# Substitutions in a nanobody against a nucleotidyltransferase domain

The chemical problem at this site is its mixed character. Hydrophobic side chains from helices and strands lie beside charged groups and exposed backbone, so a binder has to cover the oily surface while giving partners to any polar atoms it buries. The target is a nucleotidyltransferase domain-containing protein from Thermodesulfobacteriota, and the binder is a 124-residue nanobody. All structures and binding outcomes here are predicted by computation, and none has been measured.

Target sequence: MGLPEDLRRQLEAYFAEKEGVRRVILFGSRATSQATCRSDVDLLIVIDEKLPYLERLEKFCDLLLKFPTFEWDLLVWTEEELSKGKDRPFMREILKEGQVIYEREEKS

Starting nanobody: QVQLVESGGGLVQPGGSLRLSCAASGFTVSSYAMAWFRQAPGKEREGVSWLNILTGTTTYVDSVKDRFTISRHNANNTVYLQMNMLKPEDTAIYYCAAGGGLRASGIEDFYLYWGQGTQVTVSS

Backbone model:
Amino acid sequence: MGLPEDLRRQLEAYFAEKEGVRRVILFGSRATSQATCRSDVDLLIVIDEKLPYLERLEKFCDLLLKFPTFEWDLLVWTEEELSKGKDRPFMREILKEGQVIYEREEKS
Amino acid sequence: QVQLVESGGGLVQPGGSLRLSCAASGFTVSSYAMAWFRQAPGKEREGVSWLNILTGTTTYVDSVKDRFTISRHNANNTVYLQMNMLKPEDTAIYYCAAGGGLRASGIEDFYLYWGQGTQVTVSS
């Protein structure tokens, strides 16, 4: 089920322009077949940099302004924090059942 | 640097009241999801009450509804938990938690910052 197709494309472009975003995972009801148009958009945003938490929120708060018709719930974690928290019950569910909606290309 | 410091715990008789305080530094409490959790001896830590950062809406676990009140006071950058009609089952270490998302929840996995906890003991 997931997101409206135009919103998905807009989010991909939005996150591609944000520096330091590793990947974004949709979770909650929109990541399952249970979503409605009134469901929250729940995102786990994984970043490279160890930013103070206030700076993380400031980095993404414009999402709410650009897409005001949606209700957003944003978790912004570093790769390191995700690694430490991945075994927490709810985080395991997000990582198991969530949909990756953006992932940065790696060059190697 | 973000810091949360709880205070106000103690020993109280059943039916009594306590007010817990969570003093925050390094951020503004009006700008973060804020929550109280508790952990009773031998039990998992559980959400007690939480504040939505966007709306200010308060939520309570059923076992404390109508007895506990969460509030925030922006002028002193502090969140409170007023606990009335205390019962022995309310005996726990109470923790203040912040961050992790724009919206508050009772799921501890979402909170990045935690205080050290304050003991509340309800005993006759």

Residues are numbered sequentially along each chain, not by an antibody convention.

The starting design works mostly through CDR3. Its Leu102 shares a backbone hydrogen bond with target Leu74, and its Arg103 forms salt bridges with target Asp40 and Glu71. Further along the loop, Ile107, Asp109 and Phe110 gather around target Phe90. The target's Tyr53 meets the binder's Gly100 and Leu112, along with Tyr32 from CDR1.

Each trial modifies the baseline, meaning the best design up to that point.

## Trial 1: L102M

The binder's Leu102 lies against target Leu64 and Leu74, with its backbone bonded to that of Leu74. Against the baseline, L102M likely ties on binding.

Methionine keeps these interactions and also reaches target Leu57. One flexible hydrophobic side chain seems to stand in for another without a net gain, so the starting design remains the baseline.

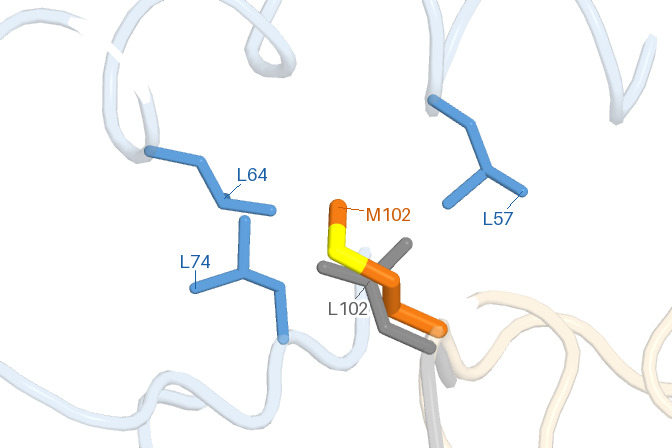
L102M near target Leu57, Leu64 and Leu74, with the old side chain in gray, the new one in orange and target residues in blue. Dashes in these pictures mark polar contacts in a single prediction; the discussion ignores those that don't recur across predictions.

## Trial 2: S31N and G101P

In CDR1, Ser31 has no consistent contact with the target. In CDR3, Gly101 only grazes target Tyr53, Asp73, Leu74 and Leu75. Introducing S31N and G101P raises predicted affinity by a large margin, and both are carried forward.

Asn31 touches target Leu54, and Pro101 rests on target Leu75. Elsewhere, the binder's Leu102 gains contact with target Leu57 and a backbone hydrogen bond to Asp73, while Phe110 reaches target Met91. Proline restricts the backbone and adds nonpolar surface, so it may hold the loop in a shape that suits the target's strand. This trial alone cannot divide the credit.

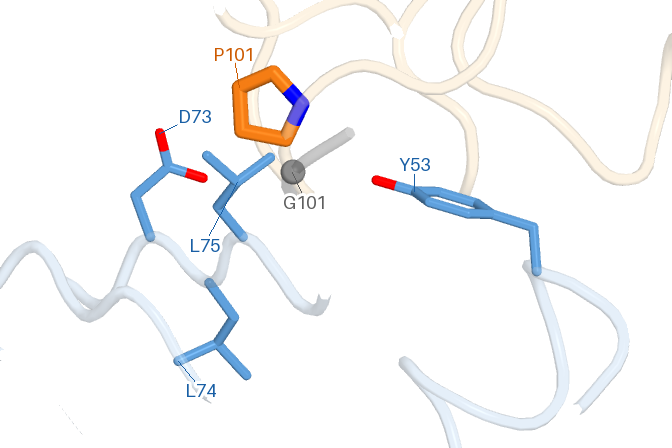
G101P with target Tyr53, Asp73, Leu74 and Leu75.

## Trial 3: L102F and L112W

Leu102 now sits against target Leu57 and Leu74, while Leu112 contacts target Tyr53, Trp77 and Glu81. The variant with L102F and L112W probably binds far less strongly, and both leucines stay.

The prediction yields no reliable placement for the binder, so there are no new contacts to interpret. Aromatic rings may be too bulky at one or both positions, but neither substitution can be singled out.

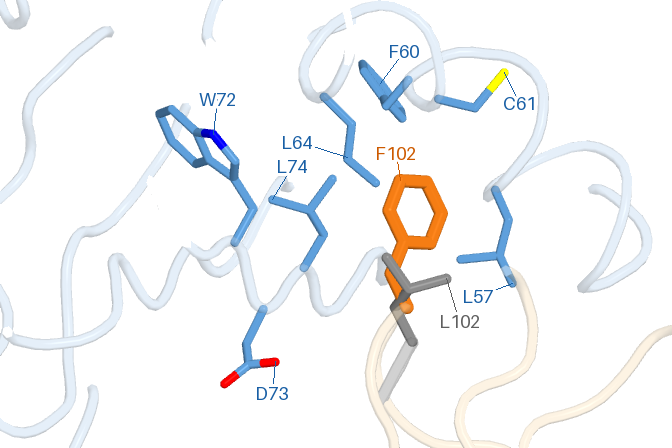
L102F among target Leu57, Phe60, Cys61, Leu64, Trp72, Asp73 and Leu74.

## Trial 4: D109I

The binder's Asp109 lies against target Arg88 and Phe90. Its backbone hydrogen-bonds to Arg88, and it also bonds to the backbone of Phe90. For D109I, the predicted result is a large setback, so it is dropped.

No trustworthy complex emerges. Target Phe90 sits near the start of a helix, where backbone NH groups often need an acceptor. Aspartate is well suited to that role and isoleucine's side chain cannot fill it, which could explain the loss.

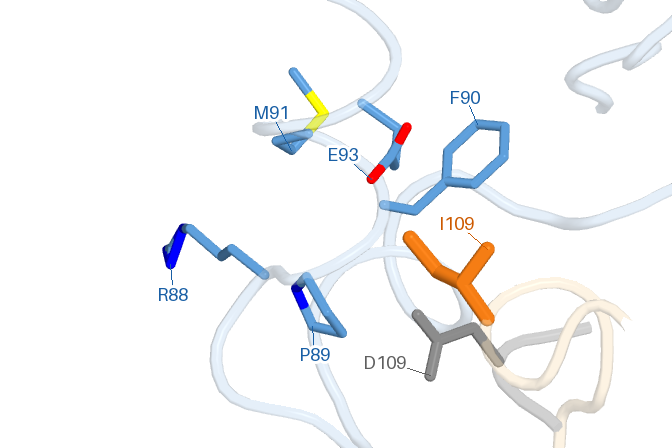
D109I beside target Arg88, Pro89, Phe90, Met91 and Glu93.

## Trial 5: F110L

The binder's Phe110 reaches into a hydrophobic cluster of target Phe27, Leu75, Phe90, Met91 and Ile94. The binder bearing F110L is predicted to stick better than the baseline, and it becomes the new baseline.

Leucine touches only Leu75 and Phe90, so the gain comes with less contact. The ring may have been crowding the cluster, with the smaller side chain letting the loop sit more comfortably. Touching more of the target need not mean fitting it better.

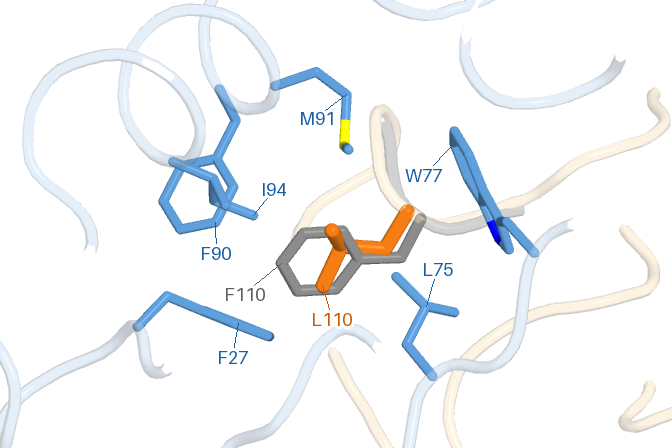
F110L with target Phe27, Leu75, Trp77, Phe90, Met91 and Ile94.

## Trial 6: L102M

In this baseline, Leu102 touches target Leu57, and its backbone bonds to target Asp73 and Leu74. Against the baseline, L102M likely makes no real difference to binding, and leucine is retained.

Methionine contacts target Trp72 and Leu74 in place of Leu57, with the backbone bonds intact. The side chain apparently has some freedom in where it lies while the main chain stays anchored.

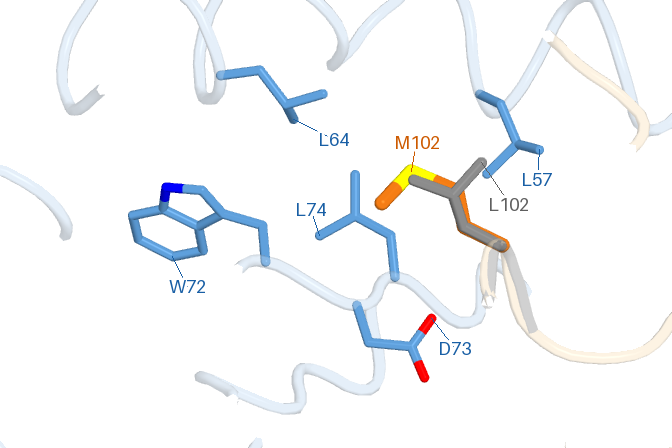
L102M with target Leu57, Leu64, Trp72, Asp73 and Leu74.

## Trial 7: A33T

Ala33, in CDR1, makes no lasting contact with the target. Introducing A33T raises the binder's predicted affinity, and the substitution joins the baseline.

Thr33 meets target Tyr53, while the binder's Ile53 in CDR2 loses contact with target Leu57. The slightly larger threonine plausibly fills a gap beside the tyrosine ring, and that seems to outweigh the lost contact.

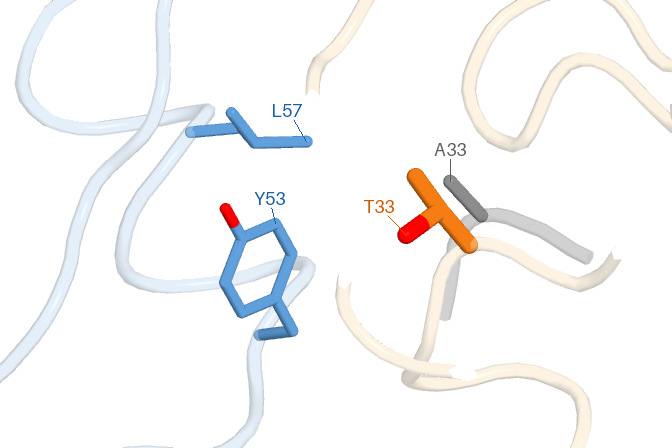
A33T near target Tyr53 and Leu57.

## Trial 8: L110F

Leu110 rests on target Leu75 and Phe90, and this substitution restores the original phenylalanine. The L110F variant probably binds much less strongly, so leucine stays.

The ring again reaches target Phe27, Met91 and Ile94, but CDR1 shifts. Asn31 trades target Pro52 for Leu54 and loses its backbone bond to target Tyr53, and Thr33 loses contact with that tyrosine too. Accommodating the ring may disturb how the whole binder is seated.

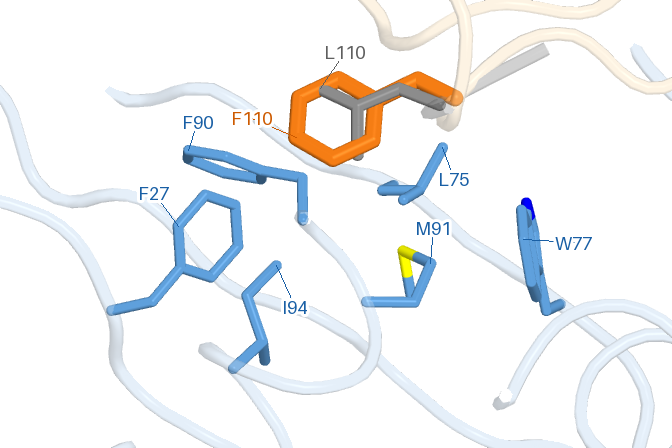
L110F among target Phe27, Leu75, Trp77, Phe90, Met91 and Ile94.

## Trial 9: N31S

The binder's Asn31 touches target Pro52 and forms backbone-to-backbone hydrogen bonds with target Tyr53 and Leu54. In the prediction, reverting it with N31S is a neutral change, and Asn31 stays by default.

Serine gives up the Pro52 contact but preserves the backbone bonds, which appear to matter more than the side chain. This suggests that G101P supplied most of the gain in trial 2, although the background has changed since then.

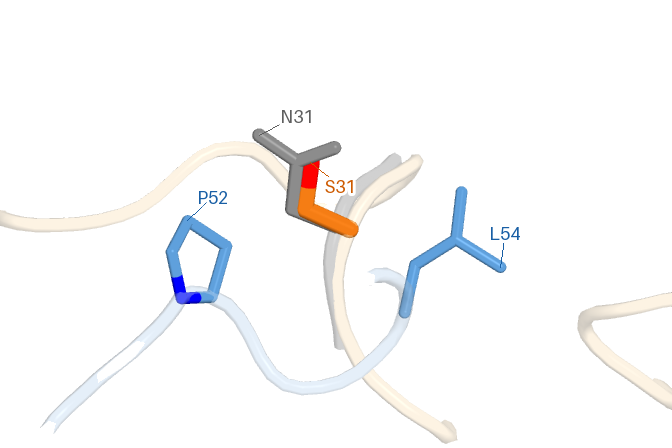
N31S next to target Pro52 and Leu54.

## Trial 10: I53Y and P101L

The binder's Ile53 contacts target Leu54, and its Pro101 contacts target Leu75. The binder bearing I53Y and P101L is expected to stick far worse than the baseline, and neither is kept.

Its position on the target is too uncertain to read. Leucine removes proline's backbone restraint, and both replacements add bulk. Either substitution could be responsible.

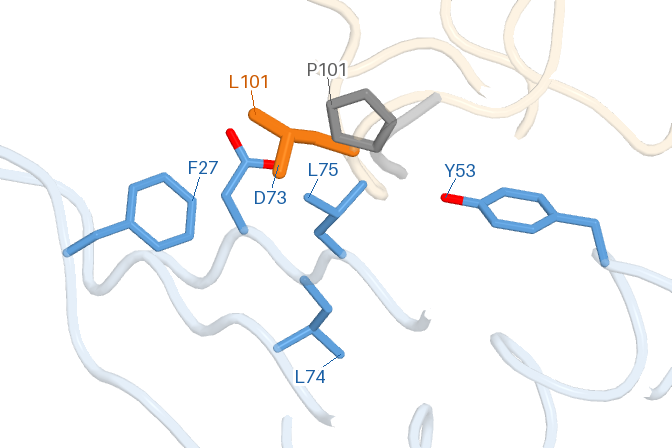
P101L with target Phe27, Tyr53, Asp73, Leu74 and Leu75.

## Trial 11: Y32R

The binder's Tyr32 lies against target Pro52 and Tyr53. Against the baseline, Y32R likely loses heavily on binding and is discarded.

The variant has no dependable bound model. An aromatic face suits neighboring proline and tyrosine rings, and a flexible, charged arginine is probably a poor replacement. Its positive charge may also be unwelcome near target Arg56.

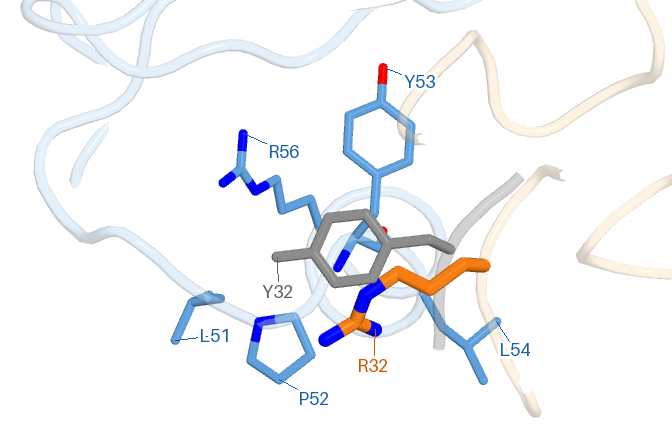
Y32R laid onto the earlier design's pose, with target Leu51, Pro52, Tyr53, Leu54 and Arg56.

## Trial 12: L112N

Leu112 spans target Tyr53, Trp77 and Glu81. Introducing L112N sharply lowers predicted affinity, so the baseline is unchanged.

Asparagine keeps only the Trp77 contact, and the binder's Tyr32 comes away from target Pro52. Although similar to leucine in shape, asparagine is polar and probably cannot provide the hydrophobic bridge between the target's aromatic rings.

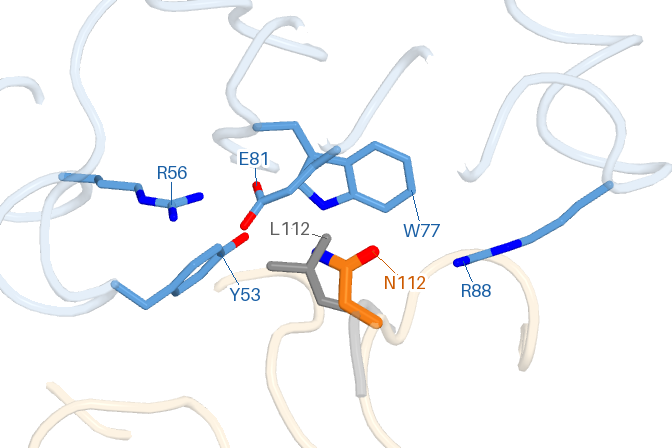
L112N with target Tyr53, Arg56, Trp77, Glu81 and Arg88.

## Trial 13: G99I

Gly99, in CDR3, only brushes target Tyr53, Leu75 and Trp77. The G99I variant probably binds far less strongly and is set aside.

The binder cannot be placed with confidence. Those hydrophobic neighbors might look inviting, but there may be no room for a branched side chain. The loop may also need backbone angles that favor glycine.

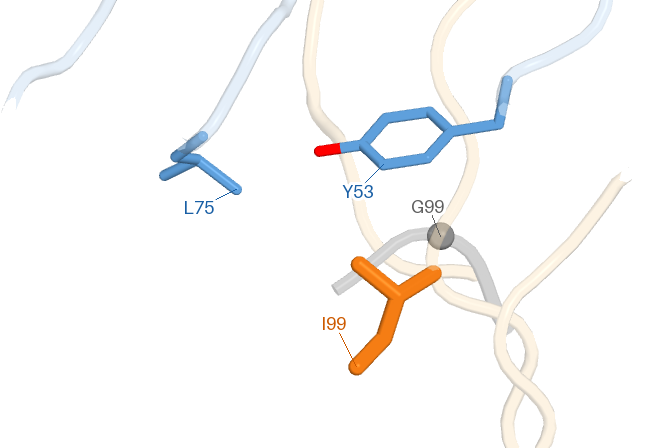
G99I laid onto the earlier design's pose, near target Tyr53 and Leu75.

## Trial 14: L102I

Leu102 contacts target Leu57 and bonds through its backbone to target Asp73 and Leu74. L102I amounts to a predicted setback, clear though not drastic, and is not adopted.

Isoleucine retains all of this and adds contact with Leu74, so the contacts do not explain the loss. Branching right next to the backbone, which leucine and methionine both lack, may make for an awkward fit.

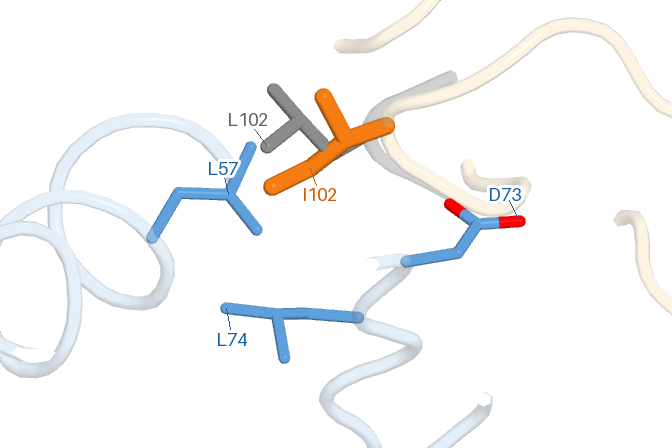
L102I beside target Leu57, Asp73 and Leu74.

## Trial 15: L102M and L110F

Leu102 touches target Leu57, and Leu110 touches target Leu75 and Phe90. The binder bearing L102M and L110F is predicted to stick much worse than the baseline, so both leucines remain.

Met102 keeps the backbone bonds and adds target Trp72 and Leu74. Phe110 again extends to target Phe27, Met91 and Ile94, and the binder's Ile53 regains target Leu57. L110F alone was similarly costly and L102M was neutral, making phenylalanine the likely cause. The CDR1 losses of trial 8 do not recur, so they cannot be the whole explanation for its penalty.

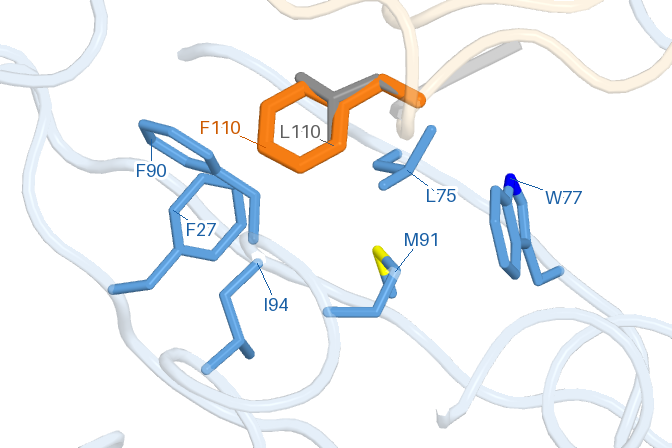
L110F with target Phe27, Leu75, Trp77, Phe90, Met91 and Ile94.

## Trial 16: I107Y and D109P

The binder's Ile107 leans on target Phe90, and its Asp109 hydrogen-bonds with target Arg88 and Phe90. Against the baseline, I107Y with D109P likely loses by a wide margin, and the pair is rejected.

No reliable binding arrangement is found. Proline, like isoleucine in trial 4, lacks the side-chain acceptor of aspartate, and it constrains the backbone as well. The tyrosine is never tested alone, so its contribution is unknown.

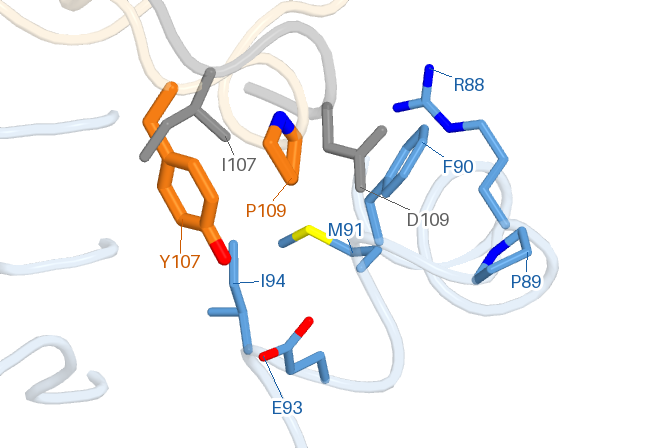
D109P and I107Y with target Arg88, Pro89, Phe90, Met91, Glu93 and Ile94.

## Trial 17: N31G and L112P

Asn31 touches target Pro52 and bonds to the backbone of target Tyr53 and Leu54. Leu112 contacts target Tyr53, Trp77 and Glu81. Introducing N31G and L112P greatly lowers computed affinity, and neither is carried forward.

Gly31 keeps the backbone bonds but loses Pro52, while Pro112 touches only Trp77. The binder's Asp109 also loses its backbone bond to target Arg88. New contacts from binder Tyr113 to target Glu81, including a hydrogen bond, and from binder Ile53 to target Leu57 do not compensate. The resemblance to L112N points toward position 112, though glycine may contribute.

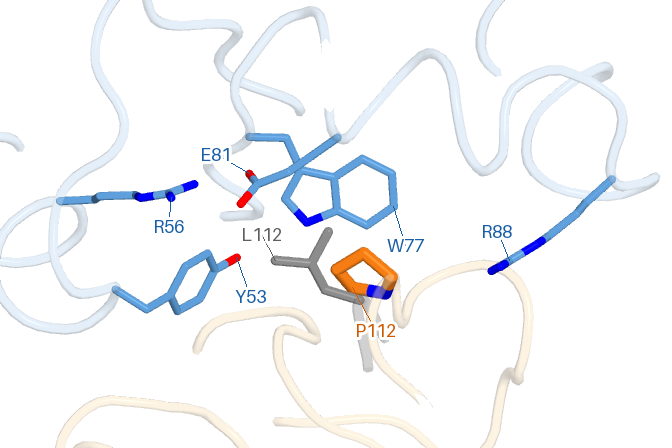
L112P with target Tyr53, Arg56, Trp77, Glu81 and Arg88.

## The resulting design

The best design is the baseline established in trial 7, carrying S31N, A33T, G101P and F110L. It is predicted to bind far better than the starting nanobody, and its interface is modelled with confidence.

Final sequence: QVQLVESGGGLVQPGGSLRLSCAASGFTVSNYTMAWFRQAPGKEREGVSWLNILTGTTTYVDSVKDRFTISRHNANNTVYLQMNMLKPEDTAIYYCAAGGPLRASGIEDLYLYWGQGTQVTVSS

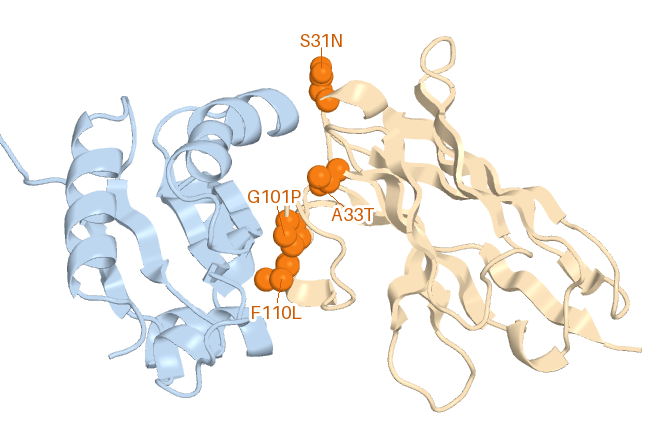
The final complex, with the target in pale blue, the binder in pale orange and the side chains that differ from the start as orange spheres.

## What this target wants from a binder

Along the target's strand, the predictions favor proline at binder position 101 against Leu75, followed by leucine or methionine at 102, whose backbone bonds to Asp73 and Leu74. The binder's Arg103 adds a salt bridge to target Glu71, though it is never varied.

Around target Tyr53, they favor the binder's aromatic Tyr32, small Thr33 and hydrophobic Leu112, with glycine kept at 99. Position 31 appears to contribute mainly through its backbone and accepts asparagine or serine. Near target Arg88 and Phe90, they favor aspartate at 109 for hydrogen bonding and leucine at 110 for a modest hydrophobic contact.

The predictions argue against phenylalanine at 110, isoleucine at 99, 102 or 109, arginine at 32 and asparagine at 112. Aromatics at 53, 102, 107 and 112, leucine at 101, proline at 109 or 112 and glycine at 31 appear only in unfavorable pairs, so their individual effects remain uncertain. Overall, the models favor preserved backbone hydrogen bonds and well-sized side chains over extra bulk.